Mutating a nanobody against a bacterial SCP2 domain

A phenylalanine projects from a helix of the target, a bacterial SCP2 domain-containing protein, with two acidic residues a turn away and a hydrophobic patch alongside. The binder is a nanobody, numbered sequentially along its chain, as is the target. All structures here are computed, and each effect comes from comparing predicted interfaces, with nothing measured.

Target sequence: MKLSFLLFVLFLKLSRAARTHTAFKNYIGTVQLRILIKTADNRWGRVFIFDQGRVLSKSGADHPFDAALVWSDPNTAFKVMLAGTDEATFAAAAGGKVKVEGMAYYIQWFNDAVKLIM

Starting nanobody: QVQLVESGGGLVQAGDSLRLSCAASGLISGIRLMGWFRQAPGREREFVASIRWKTGTKYGTDSVKGRFAISRDNAKNTMYLQMNSLKPEDTAVYYCAAFTLSYSNPFYVYWGQGTQVTVSS

Computed backbone of the complex, before any changes:
């Protein structure tokens, strides 16, 4: 599925940055966090694990998390994440197609981390 | 807190025009985009148009292309939707929405109360 591939590539980029990207390494520091991106039906997902300077992940939606980004369906998640625009995100949020569970400010933290390596 | 107040809705005939207004107040400095959504009976809410609050960059859905125009007045913190050549299928409750980047929720959307637009044939 396209979403699973996109999330795997995102993991590879984050993991590489944790070893090689000075600003990213400084930003994530020694944080211990679990960020889950999943679909509402729990069929698709990946948890991103920040563990004292390391970035790990596991496929699937059934994982403990501190914050989760929950998409209505995998096609919407893929389309909006690939577009990367405020307009696409706004339309999805306003339409109830994306929501946050858990500690919402950790999703903002994660988004800022991703922006550093893009 | 952002407060949004819509006005300008009403009952009109096909081919008529209406101008909707949305006045924003409160902590408006954090608004990134504002937009119009509409919801017809028995249908899900749909995106109509949006405008980037700082730059004025506009985006609109194809179904209203060429008939509706979004704009803003920076001095009044007010967004507008000029609706021309109205059709019965444009009948809906029209909602103003503001997309803000808050520290506690990066996907937070503020909503107005909605204003009814009814277009009779």
């Amino acid at each position: 599925m396209k979403l699973s591939f996109l999330l795997f590539v995102l993991f590879l980029k984050l993991s590489r940055a944790a070893r090689t990207h000075t600003a990213f390494k400084n930003y994530i520091g020694t944080v211990q966090l679990r960020i889950l991106i999943k679909t509402a039906d729990n069929r698709w997902g990946r948890v991103f694990i920040f563990d004292q300077g390391r970035v790990l992940s596991k496929s699937g939606a059934d994982h403990p998390f501190d914050a989760a980004l929950v998409w209505s369906d995998p096609n919407t998640a893929f389309k909006v994440m690939l577009a990367g625009t405020d307009e696409a995100t706004f339309a999805a949020a306003a339409g109830g197609k994306v929501k946050v569970e858990g500690m919402a400010y950790y999703i903002q933290w994660f988004n800022d981390a991703v922006k550093l390596i893009m | 807190q952002v407060q949004l107040v819509e006005s300008g809705g009403g009952l009109v005939q096909a081919g008529d025009s209406l101008r909707l207004s949305c006045a924003a107040s409160g902590l408006i400095s954090g608004i990134r985009l504002m937009g119009w959504f509409r919801q017809a009976p028995g249908r899900e809410r749909e995106f109509v148009a949006s405008i980037r609050w700082k730059t004025g960059t506009k985006y609109g859905t194809d179904s209203v292309k060429g008939r509706f125009a979004i704009s803003r007045d920076n001095a009044k913190n007010t967004m507008y939707l000029q609706m021309n050549s109205l059709k019965p299928e444009d009948t809906a409750v029209y909602y103003c929405a503001a997309f803000t980047l808050s520290y506690s929720n990066p996907f937070y959307v503020y909503w107005g109360q909605g204003t009814q637009v009814t277009v009779s044939s």

At the start, binder residues Leu33, Phe37, Ser50, Ala97, Phe99 and Val109 surround the target's Phe90. The binder's Arg32 and Arg52 form salt bridges with target Asp86 and Glu87 respectively, and its Phe107 covers the hydrophobic patch. Each design is built on, and compared with, the best so far, called the incumbent. Mutations always refer to the nanobody.

With Tyr103His in CDR3, predicted affinity increases. The tyrosine lay against target Tyr105, whereas the smaller histidine finds no lasting partner, so the contacts do not explain the gain. This design becomes the incumbent.

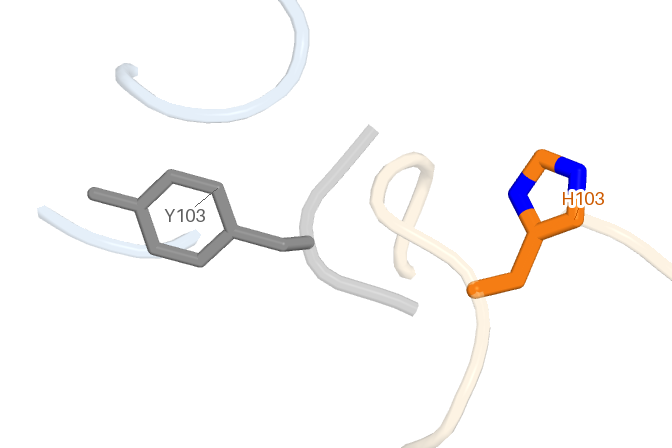
Tyr103His, with the old binder laid onto the new pose, the old side chain gray and the new orange; target residues, blue in other close-ups, are too distant to appear. These views use one predicted model apiece and draw its polar contacts as dashes; only those that persist from model to model count as bonds in the text.

Ser104Tyr, Asn105Glu and Phe107Leu change CDR3 together, and computed binding goes up. Positions 104 and 105 give up their contacts around target Ala104, and Leu107 keeps only target Val100 of the ring's several partners. However, binder Phe99 gains target Ala93, and His103 reaches target Tyr105 and Gln108. The loop may sit better overall, though no single mutation can be credited. All three are carried forward.

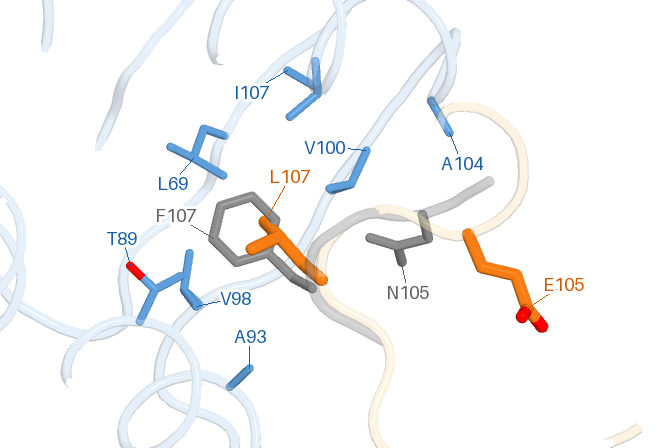
Phe107Leu and Asn105Glu, with target residues including Leu69, Val100 and Ala104.

Combining Arg32Leu, Ser50Asn and Phe99Gln, one in each CDR, makes the nanobody far less likely to bind, by the model. No reliable complex emerges. Leucine cannot keep the salt bridge to target Asp86, and a polar amide replaces the ring against target Phe90, where Ser50 also sat. Any of these changes could be responsible.

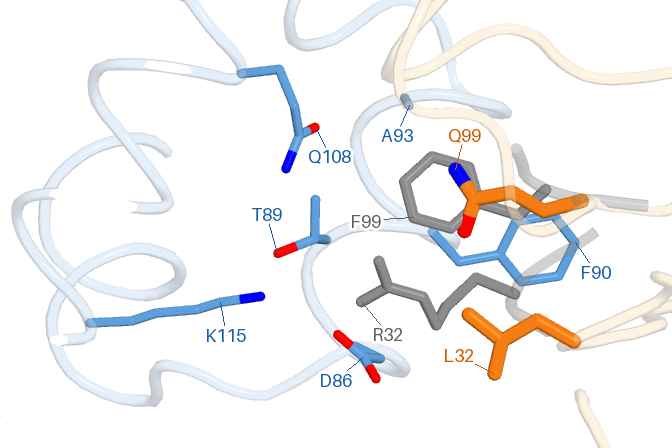
Phe99Gln and Arg32Leu, with target residues including Asp86, Phe90 and Lys115.

Under Ser102Leu in CDR3, the modelled interface deteriorates sharply. Serine only grazed target Gln108, and leucine makes no stable contact. Binder Leu107 gains target Val98 while Phe99 loses target Ala93, suggesting that the loop shifts.

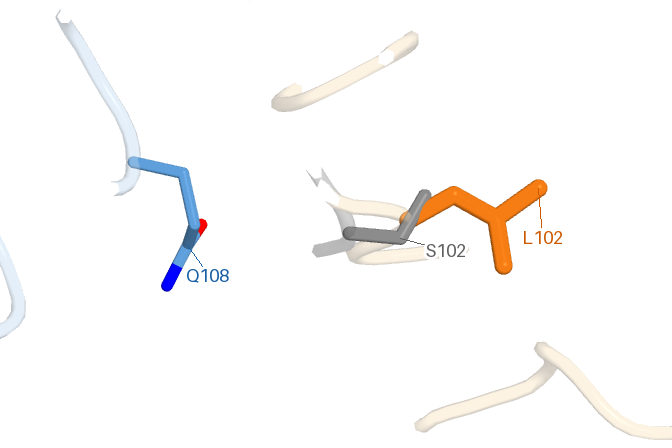
Ser102Leu beside target Gln108.

With Leu33Asn in CDR1, Arg52Tyr in CDR2 and Ala98Gly in CDR3, predicted affinity decreases greatly. Asn33 keeps target Phe90 but loses Asp86 and Glu87. Tyr52 lies against both acids without the charge needed for a salt bridge. Position 98 has no steady partner either way, although glycine could loosen the loop.

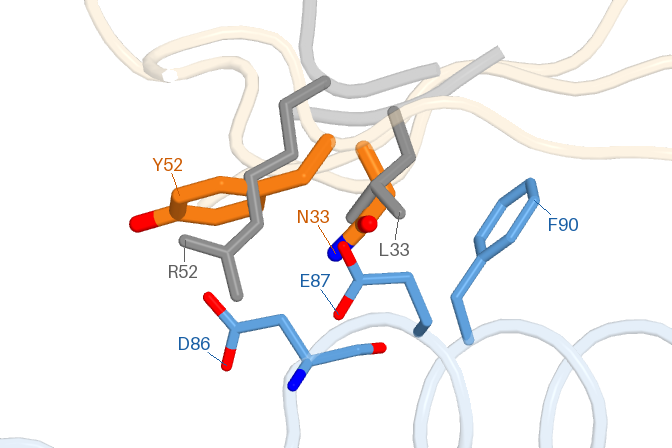
Leu33Asn and Arg52Tyr near target Asp86, Glu87 and Phe90.

The CDR3 mutations Ala97Leu, Pro106Ala and Val109Ile send computed binding far down, and the model cannot place the nanobody confidently. Ala97 and Val109 both touched target Phe90, so larger side chains may crowd it. Replacing the proline beside target Ala104 also removes a backbone restraint.

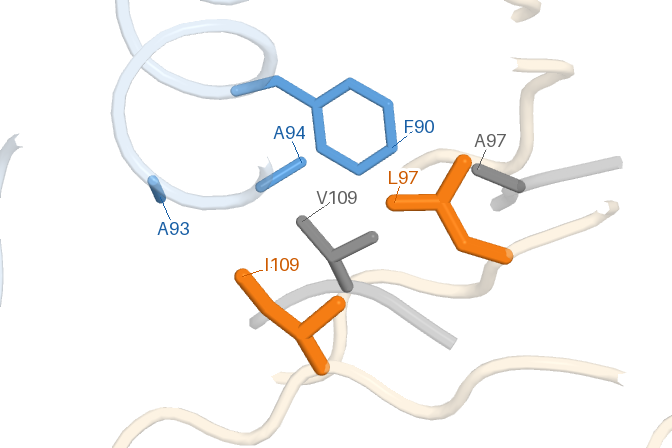
Val109Ile and Ala97Leu near target Phe90, Ala93 and Ala94.

Ser50Ile in CDR2 lowers predicted affinity steeply. Isoleucine keeps serine's contact with target Phe90 and adds Glu87. Binder Phe37 picks up target Ala91, but Phe99 loses target Ala93. The branched side chain may nudge the helix out of its seat, so extra contacts need not mean a better fit.

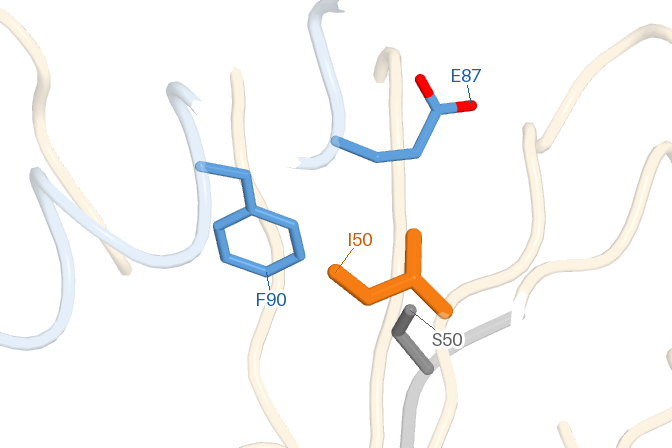
Ser50Ile against target Glu87 and Phe90.

Given Ala97Met and Pro106Tyr in CDR3, the nanobody is much less likely to bind, by the model. The pose is too uncertain to read. Both mutations add bulk, one against target Phe90 and the other beside target Ala104, and either could obstruct the fit.

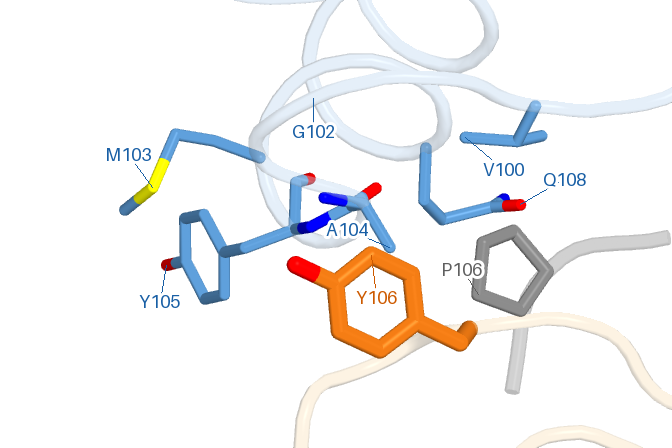
Pro106Tyr laid onto the incumbent's pose, near target Val100, Ala104 and Tyr105.

Gly35Met in CDR1, Tyr59Arg in CDR2 and Ala98Ile in CDR3 make the modelled interface deteriorate severely, leaving no dependable pose. Arginine might seem a good partner for target Glu87, which Tyr59 touched. But methionine may fill space that glycine left for target Phe90, and isoleucine enlarges a residue with no steady target contact. The effects cannot be separated.

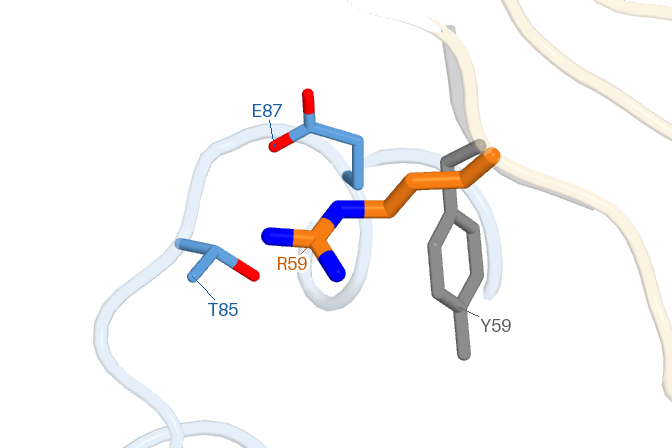
Tyr59Arg laid onto the incumbent's pose, near target Thr85 and Glu87.

With Ser102Ala, computed binding goes down heavily. Little changes beyond the loss of a faint contact with target Gln108. Since both alanine and leucine fare badly here, size alone is an unlikely explanation, and the serine hydroxyl may help shape CDR3.

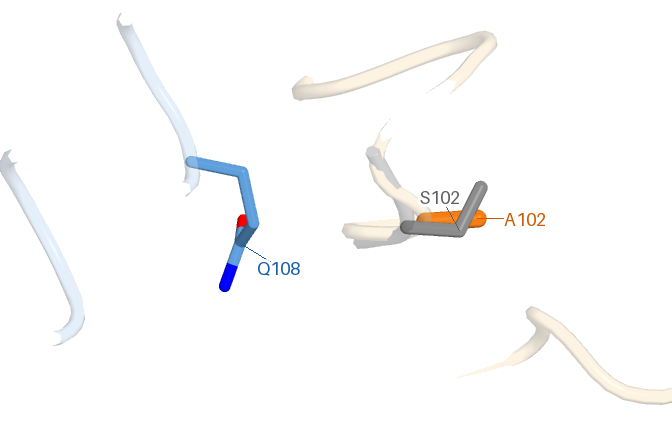
Ser102Ala beside target Gln108.

For Gly35Ile, Arg52Phe and Pro106Gly, predicted affinity decreases drastically, and no trustworthy complex forms. This design adds bulk near target Phe90, removes the charge paired with target Glu87, and swaps a rigid residue beside target Ala104 for a flexible one. Each is a plausible cost.

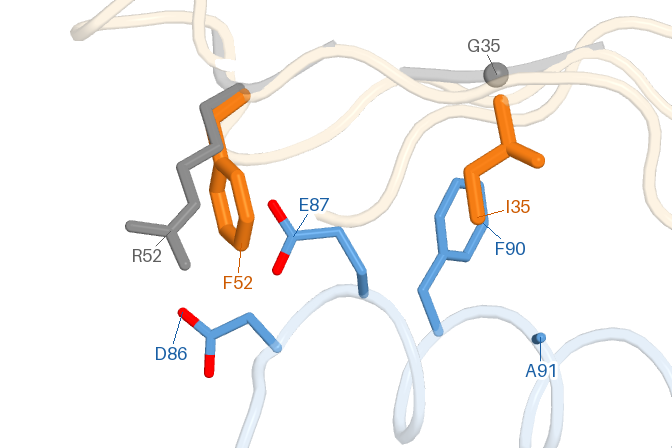
Arg52Phe and Gly35Ile laid onto the incumbent's pose, near target Glu87 and Phe90.

Leu107Ile in CDR3 makes binding far less likely, by the model. Both isomers touch target Val100. Binder Leu101 gains target Gln108 and Arg52 packs against target Glu87, but Phe99 loses target Ala93 and His103 loses target Gln108. Branching next to the backbone may distort the loop.

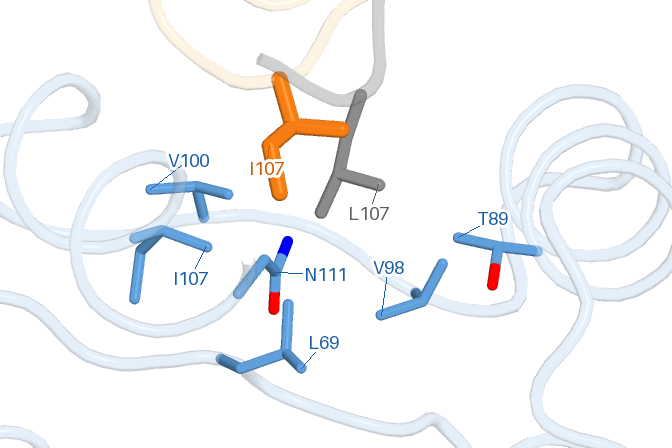
Leu107Ile, with target residues including Leu69, Val98 and Val100.

When Met34Asn in CDR1 joins Leu101Asp and Pro106Ile in CDR3, computed binding goes down a long way. Position 34 still only brushes target Phe90. Ile106 extends from target Ala104 to Val100, Ile107 and Gln108, and binder Arg52 gains a salt bridge with target Asp86. Yet Asp101 loses leucine's contact with that acid, perhaps through repulsion, and the Phe99 contact with target Ala93 and the His103 contact with target Gln108 disappear.

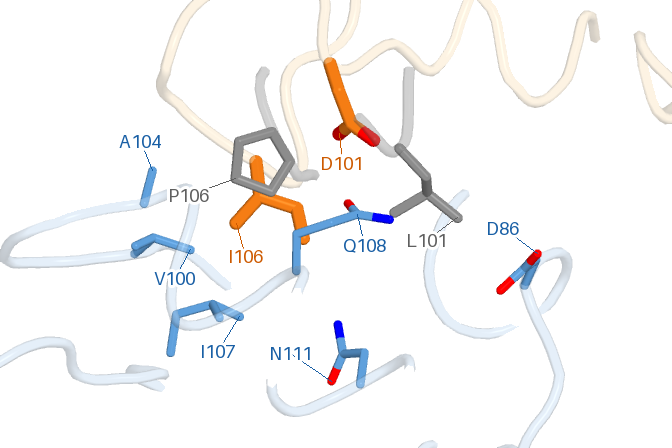
Pro106Ile and Leu101Asp, with target residues including Asp86, Ala104 and Gln108.

With Arg32Tyr, Leu33Asp and Phe99Val, the modelled interface deteriorates so badly that no credible pose remains. CDR1 loses its positive partner for target Asp86 and gains a negative charge where leucine touched both acids. Valine probably also covers less of target Thr89, Phe90 and Ala93 than the ring did.

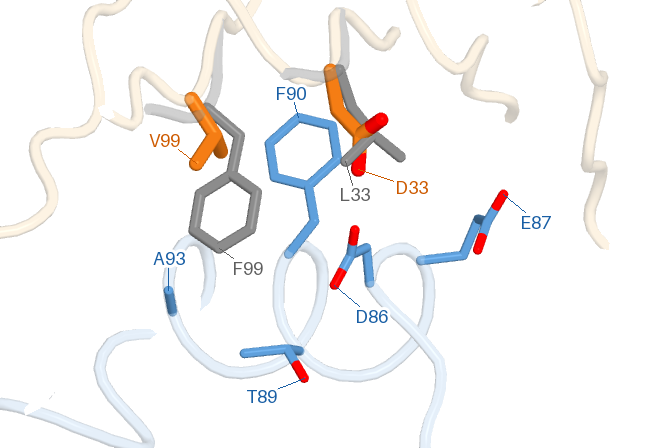
Phe99Val and Leu33Asp laid onto the incumbent's pose, near target Asp86, Glu87 and Phe90.

Pairing Tyr59Met with Leu107Phe, the next design sees predicted affinity increase. Methionine keeps tyrosine's contact with target Glu87, and binder Arg32 now packs against its salt-bridge partner, target Asp86. Where leucine reached only target Val100, the restored ring also meets Leu69, Thr89, Val98, Ile107 and Asn111. This coverage probably helps, hinting that the earlier gain came despite Phe107Leu, although neither mutation is tested alone. Both enter the new incumbent.

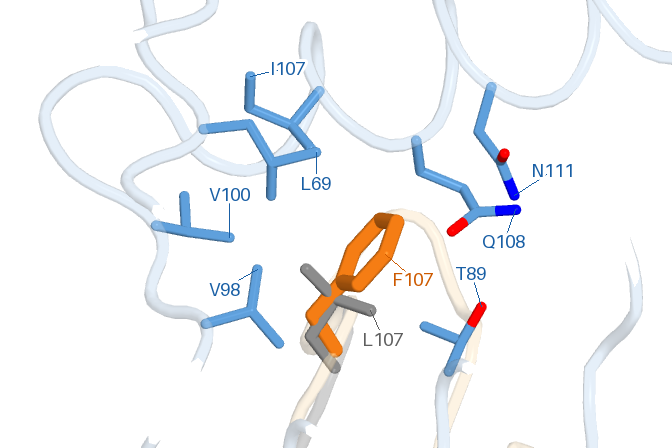
Leu107Phe, with target residues including Leu69, Val98, Val100 and Ile107.

Leu101Arg sends computed binding sharply down. Leucine lightly touched target Asp86, Gln108, Asn111 and Lys115. Arginine forms a salt bridge with Asp86, but its neighbours rearrange: binder Phe99 trades target Ala93 for Asp86, Phe107 trades target Ile107 for Ala93, and His103 loses target Gln108. The new ion pair apparently does not repay the disturbance.

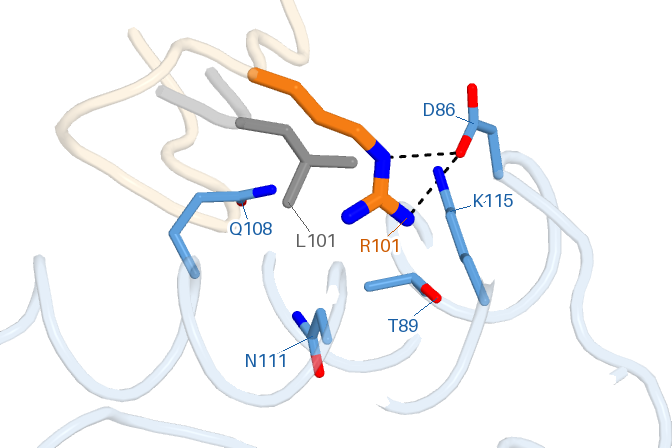
Leu101Arg, with target residues including Asp86, Gln108 and Lys115.

Val109Ala in CDR3 leaves the nanobody much less likely to bind, by the model, and without a convincing pose. Valine touched target Phe90, Ala93 and Ala94. Removing just two methyl groups presumably opens a gap against this hydrophobic face.

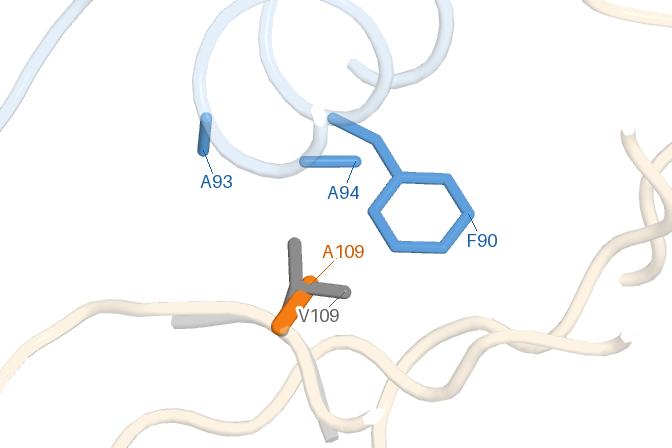
Val109Ala near target Phe90, Ala93 and Ala94.

With Leu101Phe, predicted affinity decreases markedly. The ring settles on target Gln108 in place of leucine's several light contacts, and binder Arg32 loses its packing against target Asp86. Like arginine, phenylalanine may be too large for this spot.

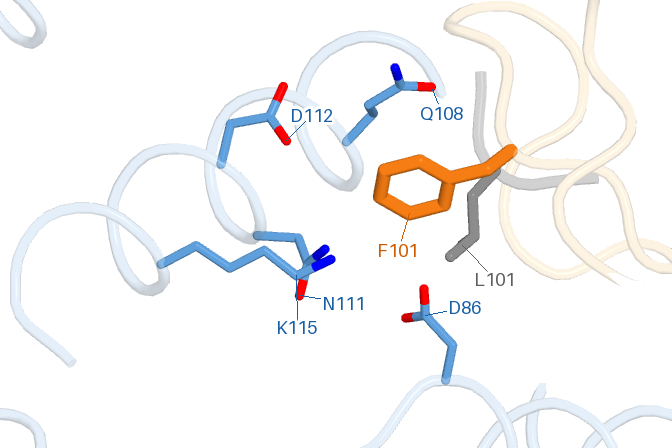
Leu101Phe, with target residues including Asp86, Gln108 and Asn111.

Together, Phe99Tyr and Phe107Val make the modelled interface deteriorate greatly, and the nanobody cannot be placed with confidence. Tyrosine may bury a hydroxyl near target Thr89, Phe90 and Ala93, while valine is probably too short to span the patch around target Val98 and Val100.

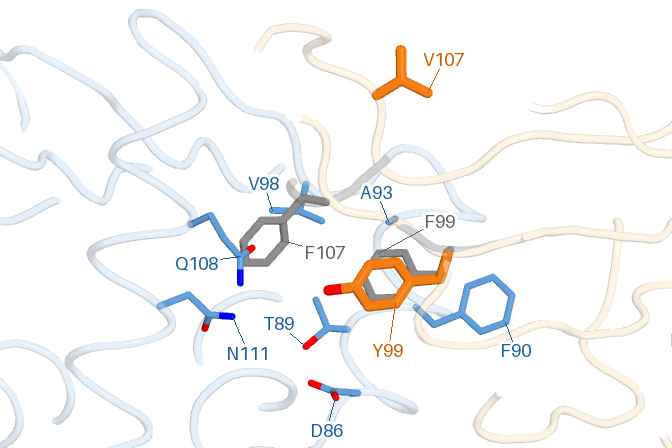
Phe107Val and Phe99Tyr laid onto the incumbent's pose, with target residues including Thr89, Phe90 and Val98.

The best design overall carries Tyr59Met, Tyr103His, Ser104Tyr and Asn105Glu, with Phe107 back as it began. Its modelled interface is confident, and its predicted affinity is far above that of the starting nanobody.

Final nanobody: QVQLVESGGGLVQAGDSLRLSCAASGLISGIRLMGWFRQAPGREREFVASIRWKTGTKMGTDSVKGRFAISRDNAKNTMYLQMNSLKPEDTAVYYCAAFTLSHYEPFYVYWGQGTQVTVSS

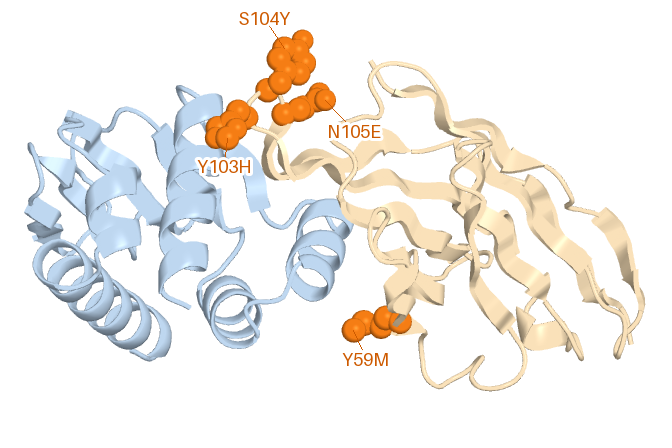
The final complex, with the target pale blue, the binder pale orange and side chains that differ from the start as orange spheres.

The predictions favor a snug, largely hydrophobic cradle for target Phe90, built from binder Leu33, Phe37, Phe99 and Val109, with small residues at 35, 50 and 97. They favor arginines at binder positions 32 and 52 for target Asp86 and Glu87, and phenylalanine at 107 for the patch of target Leu69, Val98, Val100 and Ile107. In the rest of CDR3, they support keeping Leu101, Ser102 and Pro106, with histidine at 103 beside target Tyr105 and Gln108.

The evidence is most direct at binder positions 50, 101, 102, 103, 107 and 109, which were mutated singly. The models argue against crowding the cradle, shrinking Val109, placing acids near the target's acidic pair, and adding contacts at the expense of the existing CDR3 packing.